Designing a minibinder against the strand-and-helix face of phosphoribosylglycinamide formyltransferase

The difficulty with this site is that it asks for two kinds of chemistry at once. One part is a strand whose backbone needs hydrogen-bonding partners, so a binder can pair a strand of its own with it. Beside it runs a helix offering small greasy residues along one stretch and charged ones further on. A binder has to satisfy the polar backbone, cover the greasy patch and put no wrong charge or excess bulk in between. The target is phosphoribosylglycinamide formyltransferase from a Tissierellia bacterium, an enzyme of purine synthesis. Every structure and every verdict on binding here was computed, and nothing was measured in a laboratory.

Target sequence: MPSLGRIAIFASGSGSTFAYLADEGREWFEVVALFCNRPNAGVIEKAAARHVPVVLIEQDGAWKKTLEDLDPDLVCLAGYLKPFPEDLVDRFRGKVLNVHPALLPKFGGKGFYGHYVHEAVIASGEKLSGASVHLVDEGIDTGMILAQSSVDVREGMDAEALAQAVQAVEKPLYLETIRKVLEEQRESTN
Starting 64-residue minibinder: MKIVKKKRLIFPVKSKTVIVDVFLTENGDASFWFMPESGSSVTIDDFSDEQLEEIKKVMKELKK

On the target, the strand is Leu146 to Asp152, and the helix residues run from Gln164 to Glu184. In the starting design, binder residues Phe32 and Phe34 paired through their backbones with target Ser150 and Gln148, Trp33 lay against Ser149, Pro172 and Leu173, and Met35 reached Ala147, Glu176 and Lys180. This was the first reference. Each design below was built on the reference of its moment.

Design 1 carried Ser31Asn + Phe34Leu + Glu37Gln. It was far less likely to bind, by the model. In the reference, the Ser31 side chain hydrogen-bonded to the backbone of target Ser150, Phe34 packed on Gln148, and Glu37 sat near Glu184, a like charge. The model found no dependable placement for the variant, so there were no new contacts to read and no way to divide the blame. The reference stayed.

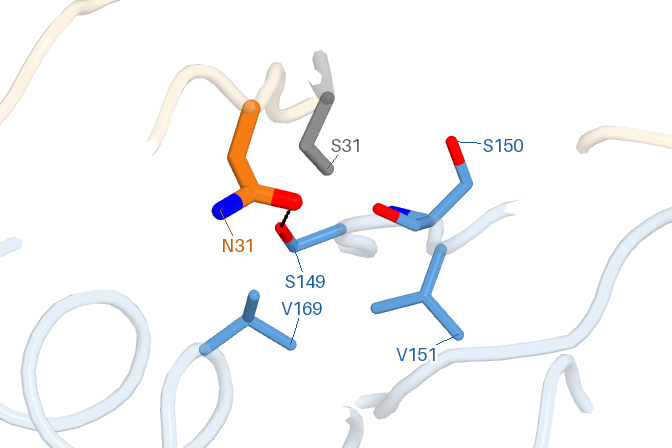
Binder mutation Ser31Asn near target Ser149, Ser150, Val151 and Val169, with the old side chain in gray, the new one in orange and the target's residues in blue. Only one of the repeated predictions is pictured each time, with dashes for its possible hydrogen bonds; the text goes by what most predictions agree on, which may be fewer bonds.

Design 2 combined Phe34Trp + Met35Tyr + Pro36Ala. Predicted binding was reduced, and the reference was kept. Met35 had covered Ala147, Glu176 and Lys180, and the backbones of both Met35 and Pro36 had hydrogen-bonded to Lys180. Again the model could not place the binder reliably, so which of the three mutations did the harm remained open.

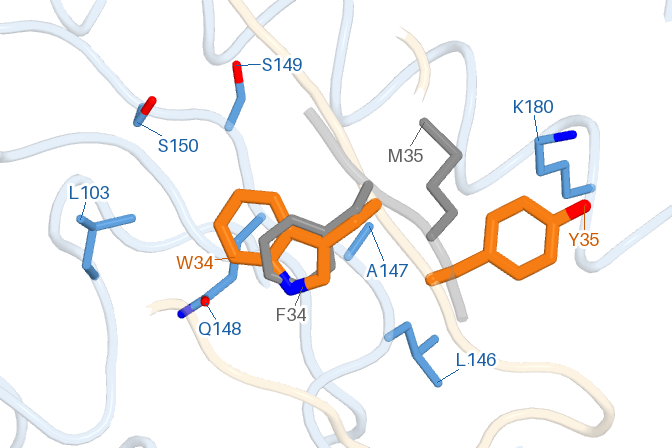
Binder mutations Met35Tyr and Phe34Trp, with target Leu103, Leu146, Ala147, Gln148, Ser149, Ser150 and Lys180.

Design 3 brought in Ser31Tyr + Phe34Thr + Thr43Trp. It was expected to be a far weaker binder and was not carried forward. Thr43, in a binder loop, had rested on target Ile145, while Ser31 and Phe34 had the roles described above. Two of the changes added a large aromatic ring and one removed a ring. No trustworthy pose emerged to show which mattered.

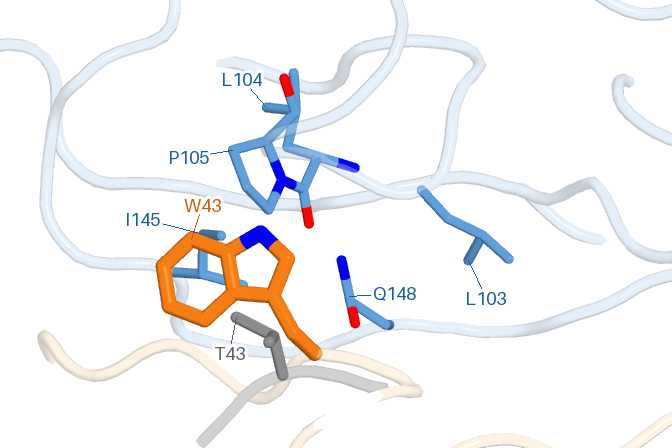
Binder mutation Thr43Trp laid onto the earlier design's pose, with target Leu103, Leu104, Pro105, Ile145 and Gln148.

Design 4 was Ser31Arg + Phe34Asn + Pro36Leu. Predicted affinity decreased sharply, so the reference did not move. The mutations put a long positive side chain at 31, a polar one at 34 and a greasy one at 36, where the proline's backbone had bonded to Lys180. The binder once more had no settled position in the model, and the three effects could not be separated.

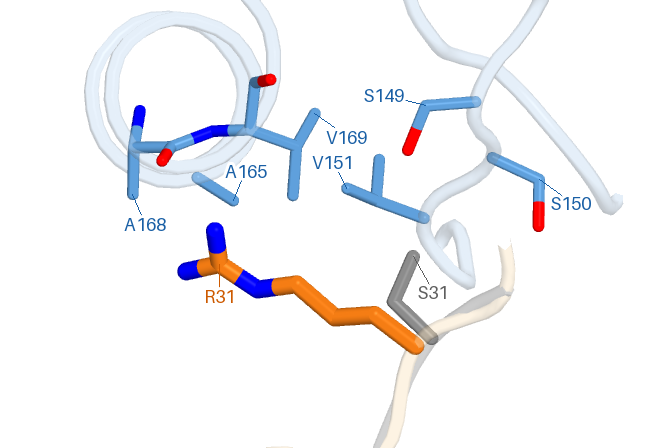
Binder mutation Ser31Arg laid onto the earlier design's pose, with target Ser149, Ser150, Val151, Ala165, Ala168 and Val169.

Design 5 made one change, Trp33Ser. It was more likely to bind, by the model, and became the new reference. Trp33 had packed on Ser149, Pro172 and Leu173, whereas Ser33 touched only Ser149. In exchange, binder Phe23 now packed on target Val169. A plausible reading is that the smaller side chain let the binder sit closer to the greasy part of the helix.

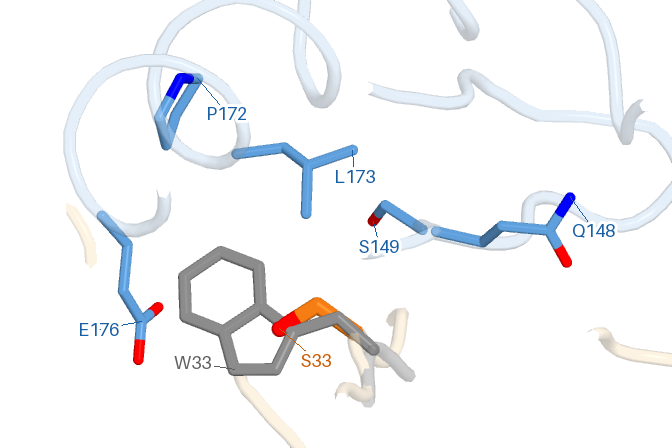
Binder mutation Trp33Ser, with target Gln148, Ser149, Pro172, Leu173 and Glu176.

Design 6 tested Phe34Tyr alone. The mutation was predicted to be harmful, and the reference held. Tyr34 kept the backbone pairing and the packing on Gln148, and even added a hydrogen bond to that residue. The only recorded loss was Thr43's contact with Gln148. These contacts do not really explain the result, and they show that an extra hydrogen bond is no guarantee of a better prediction.

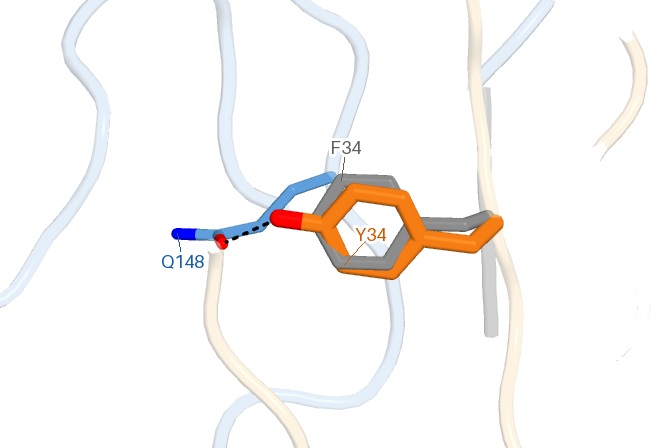
Binder mutation Phe34Tyr beside target Gln148.

Design 7 changed Ser31Ile by itself. Predicted binding was reduced, and the mutation was dropped. The serine's hydrogen bond to the Ser150 backbone disappeared, and Ile31 packed on Val169 instead. Met1 lost Ala168, Phe23 lost Val169, and Phe32 lost a backbone hydrogen bond to Ser149. The likely cause is size, with the bulkier side chain taking room its neighbors had used.

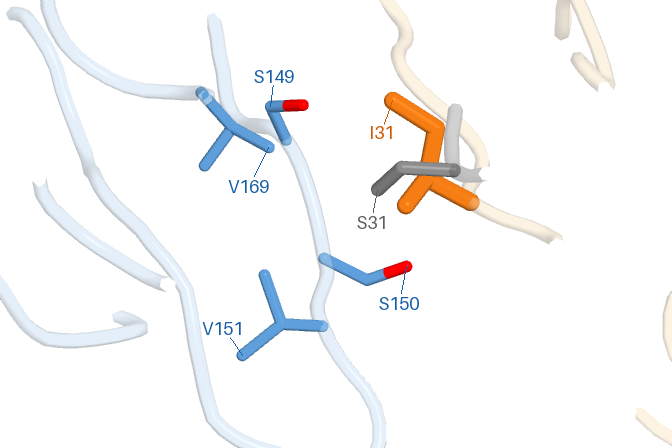
Binder mutation Ser31Ile, with target Ser149, Ser150, Val151 and Val169.

Design 8 joined Phe34Trp + Ser41Asn + Asp45Gln. It was less likely to bind, by the model, so the reference remained. Trp34 preserved the pairing and packing at Gln148, and Asn41 preserved its side-chain hydrogen bond to the backbone of Ile145. Met1 and Thr43 even gained contacts, with Pro172 and Pro105. One possible cost was Asp45Gln, which removed a negative charge near Lys106, but the contacts did not settle the matter.

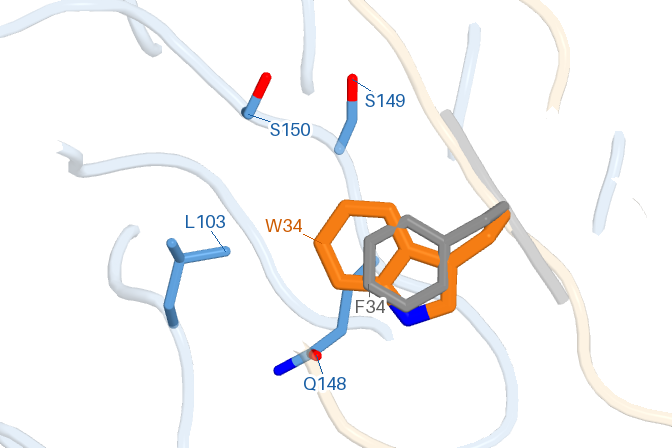
Binder mutation Phe34Trp, with target Leu103, Gln148, Ser149 and Ser150.

Design 9 contained Thr25Leu + Val42Ile + Met59Lys. It was expected to be a much stronger binder, and it became the reference. Met59, on the binder's helix, had only grazed Asp152, while Lys59 formed a salt bridge with it. Leu25 came lightly against Ala168 and Val169, and Ile42 touched nothing steadily. Opposite charges meeting at Asp152 are the most obvious gain, though the three mutations were never tested apart.

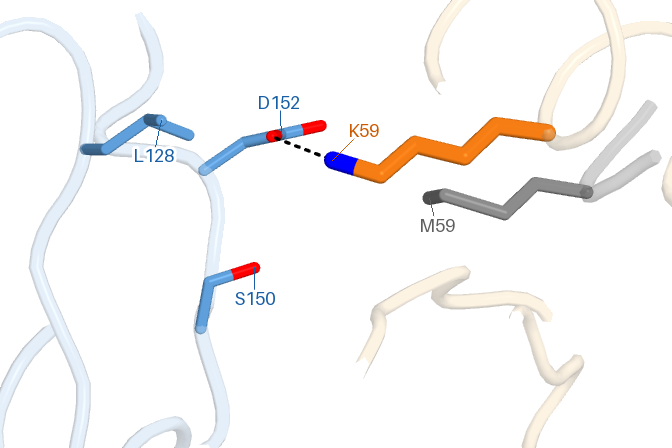
Binder mutation Met59Lys, with target Leu128, Ser150 and Asp152.

Design 10 introduced Ala30Thr + Ser31Gly + Ile44Val. Predicted affinity increased, and this design took over as the reference. Ala30 had merely brushed Asp152. Thr30 paired with it through the backbone and made a further hydrogen bond to it. Gly31 gave up the serine's bond to Ser150, and Val44 kept Ile44's contacts with Leu103 and Gln148. Nearby, Met1, Phe23 and Leu25 gained packing on Ala165, Val151 and Val169. The new polar contacts at Asp152 probably helped, but credit belongs to the set.

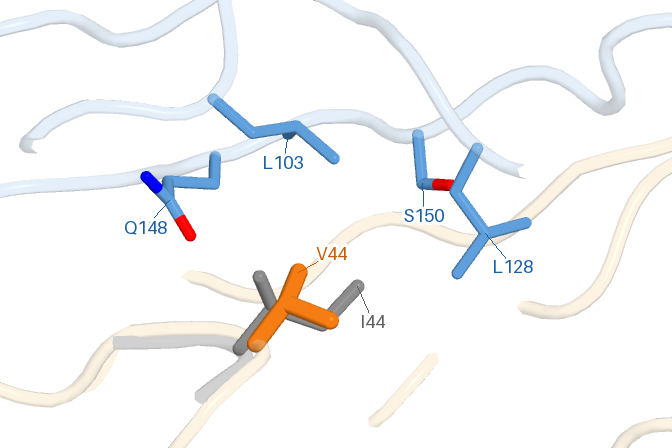
Binder mutation Ile44Val, with target Leu103, Leu128, Gln148 and Ser150.

Design 11 put together Glu37Val + Ser40Ala + Ser41Asn. Predicted binding was essentially unchanged, and the reference was retained. Residue 37 grazed Lys180 before and after. Ala40 lost a faint touch on Met144 and Ile145, while Asn41 packed on Met144 and hydrogen-bonded to the backbone of Ile145. Small losses and gains at the edge of the interface may have offset each other.

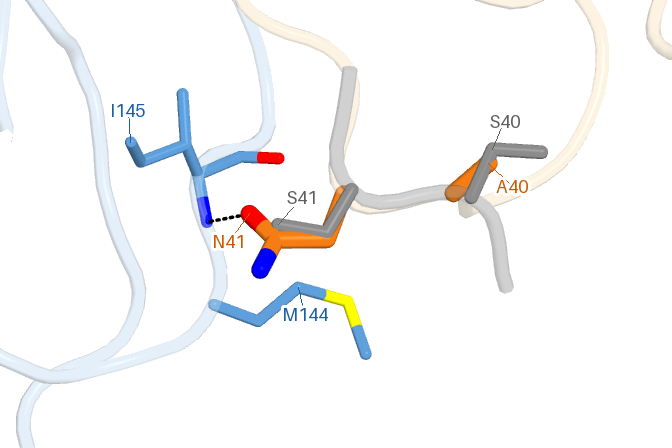
Binder mutations Ser41Asn and Ser40Ala, with target Met144 and Ile145.

Design 12 held Asp29Tyr + Phe32Gly + Pro36Tyr. The combination was predicted to be severely harmful, and it was set aside. In the reference, Asp29 made a salt bridge with target Arg154, Phe32 paired with and packed on Ser150, and the Pro36 backbone bonded to Lys180. The model gave no reliable placement for the variant. Losing the Phe32 ring may have hurt, but no single mutation was isolated.

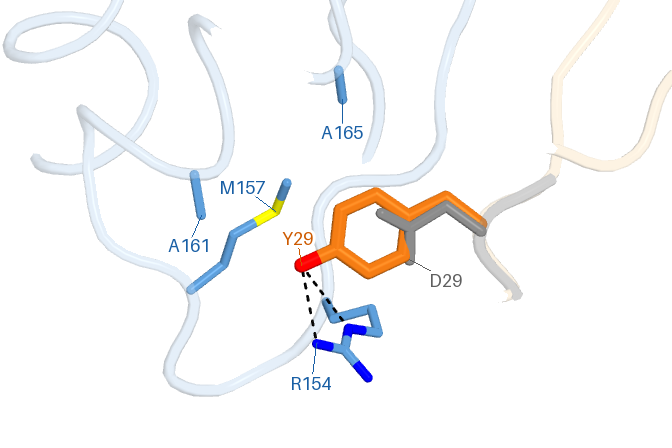
Binder mutation Asp29Tyr, with target Arg154, Met157, Ala161 and Ala165.

Design 13 was the single mutation Ser33Arg. It was expected to be a weaker binder, and the reference kept its serine. Arg33 still packed on Ser149 and added Leu173, and Phe32 gained Leu128. However, the packing of Met1 on Ala165, Phe23 on Val151 and Leu25 on Val169 was lost. As with the original tryptophan, a large side chain here seems to have come at the expense of the greasy contacts around it.

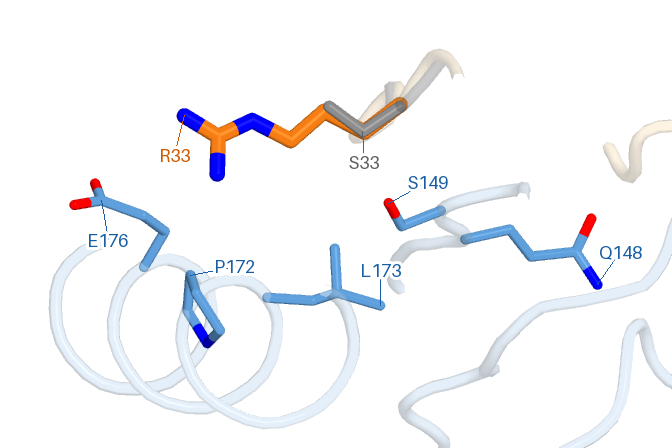
Binder mutation Ser33Arg, with target Gln148, Ser149, Pro172, Leu173 and Glu176.

Design 14 mixed Asp29Glu + Phe32Trp + Gly39Phe. Predicted binding was reduced, and the reference did not change. Glu29 kept the salt bridge with Arg154, and Trp32 kept its pairing and packing at Ser150. Phe39 newly packed on Leu146, Thr177, Lys180, Val181 and Glu184. Meanwhile Thr30 lost both kinds of hydrogen bond to Asp152, and Met35 lost its backbone bond to Lys180. The added bulk may have shifted the binder, costing more than it gained.

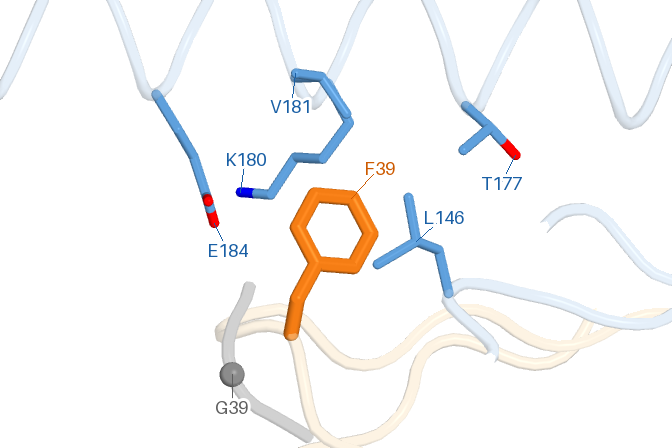
Binder mutation Gly39Phe, with the old binder laid onto the new pose and target Leu146, Thr177, Lys180, Val181 and Glu184.

Design 15 tried Asp29Leu on its own. The mutation was predicted to be harmless, neither helping nor hurting noticeably, so the reference stood. The salt bridge with Arg154 went, but Leu29 packed on Arg154 and Met157. The backbones of Asn27 and Phe32 gained hydrogen bonds to Arg154 and Ser150, while Thr43 lost Ile145. Greasy contact apparently made up for the missing charge pair.

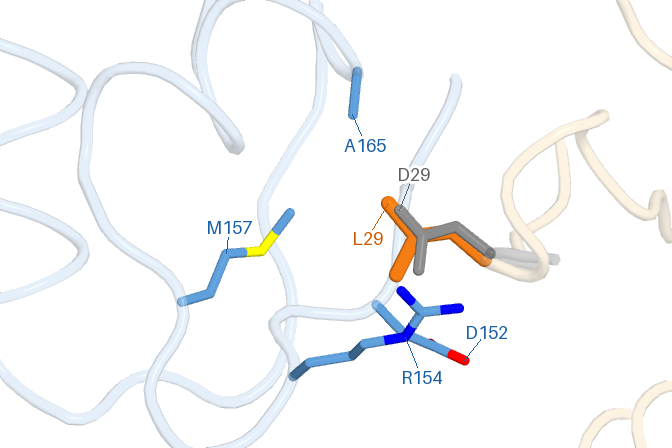
Binder mutation Asp29Leu, with target Asp152, Arg154, Met157 and Ala165.

Design 16 assembled Asp29Leu + Phe34Gln + Gly39Pro. Predicted affinity was about the same, and the reference was left in place. Leu29 again packed on Arg154 and Met157. Gln34 kept the backbone pairing and packing at Gln148 and added a hydrogen bond to it. The Lys180 backbone bond passed from Met35 to Glu37, and Val44 lost Leu103. Gains and losses looked balanced, so a polar residue at 34 was at least tolerated in this company.

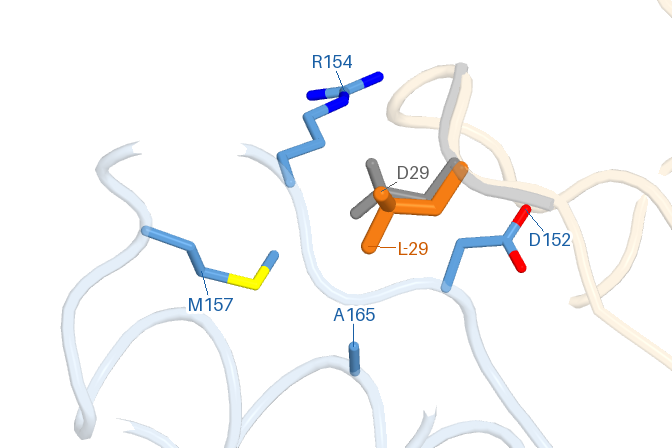
Binder mutation Asp29Leu from the design that also carried Phe34Gln and Gly39Pro, with target Asp152, Arg154, Met157 and Ala165.

The best design overall was therefore the one from design 10, carrying Trp33Ser, Thr25Leu, Val42Ile, Met59Lys, Ala30Thr, Ser31Gly and Ile44Val. It was predicted to bind far better than the starting point.

Final minibinder: MKIVKKKRLIFPVKSKTVIVDVFLLENGDTGFSFMPESGSSITVDDFSDEQLEEIKKVKKELKK

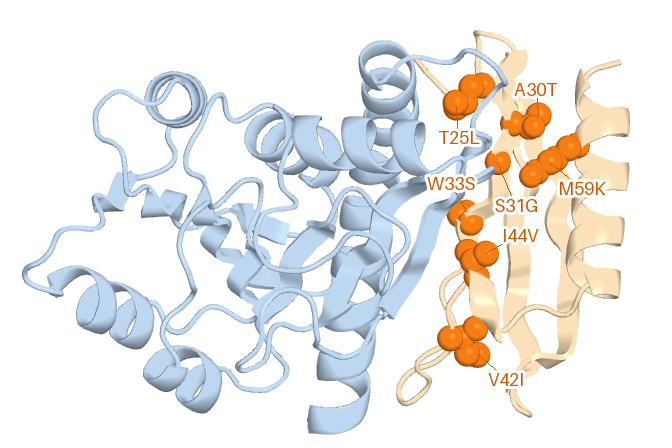
The whole final complex, with the target in pale blue, the binder in pale orange and the side chains that differ from the start as orange spheres.

So what did the predictions favor in a binder for this target? First, a strand at binder positions 30, 32 and 34 that pairs with target Asp152, Ser150 and Gln148. Position 34 kept its phenylalanine: tyrosine alone was predicted to be worse, tryptophan appeared only in weaker combinations, and glutamine was neutral alongside two other changes. Phe32 also stayed, though its replacements were never tested singly.

Between those residues, the predictions favored small side chains. Serine at 33 did better than either tryptophan or arginine, both compared directly. At 31, isoleucine alone was harmful, the larger asparagine, tyrosine and arginine appeared only in failing sets, and glycine arrived in a successful one. That leaves room for greasy residues at 1, 23 and 25 to cover Ala165, Ala168, Val151 and Val169.

Asp152 seemed to want a positive partner, as with Lys59, and a hydrogen-bonding one, as with Thr30, though both came in with other mutations. Near Arg154, position 29 accepted either aspartate or leucine. Around Lys180, keeping Met35 and Pro36 was the cautious choice, since every set that changed them was predicted to be worse, without proof of which mutation was at fault. The things to avoid were bulk at 31 and 33 and, more tentatively, a large ring at 39. New contacts were worth little in the model when they cost the binder its established ones.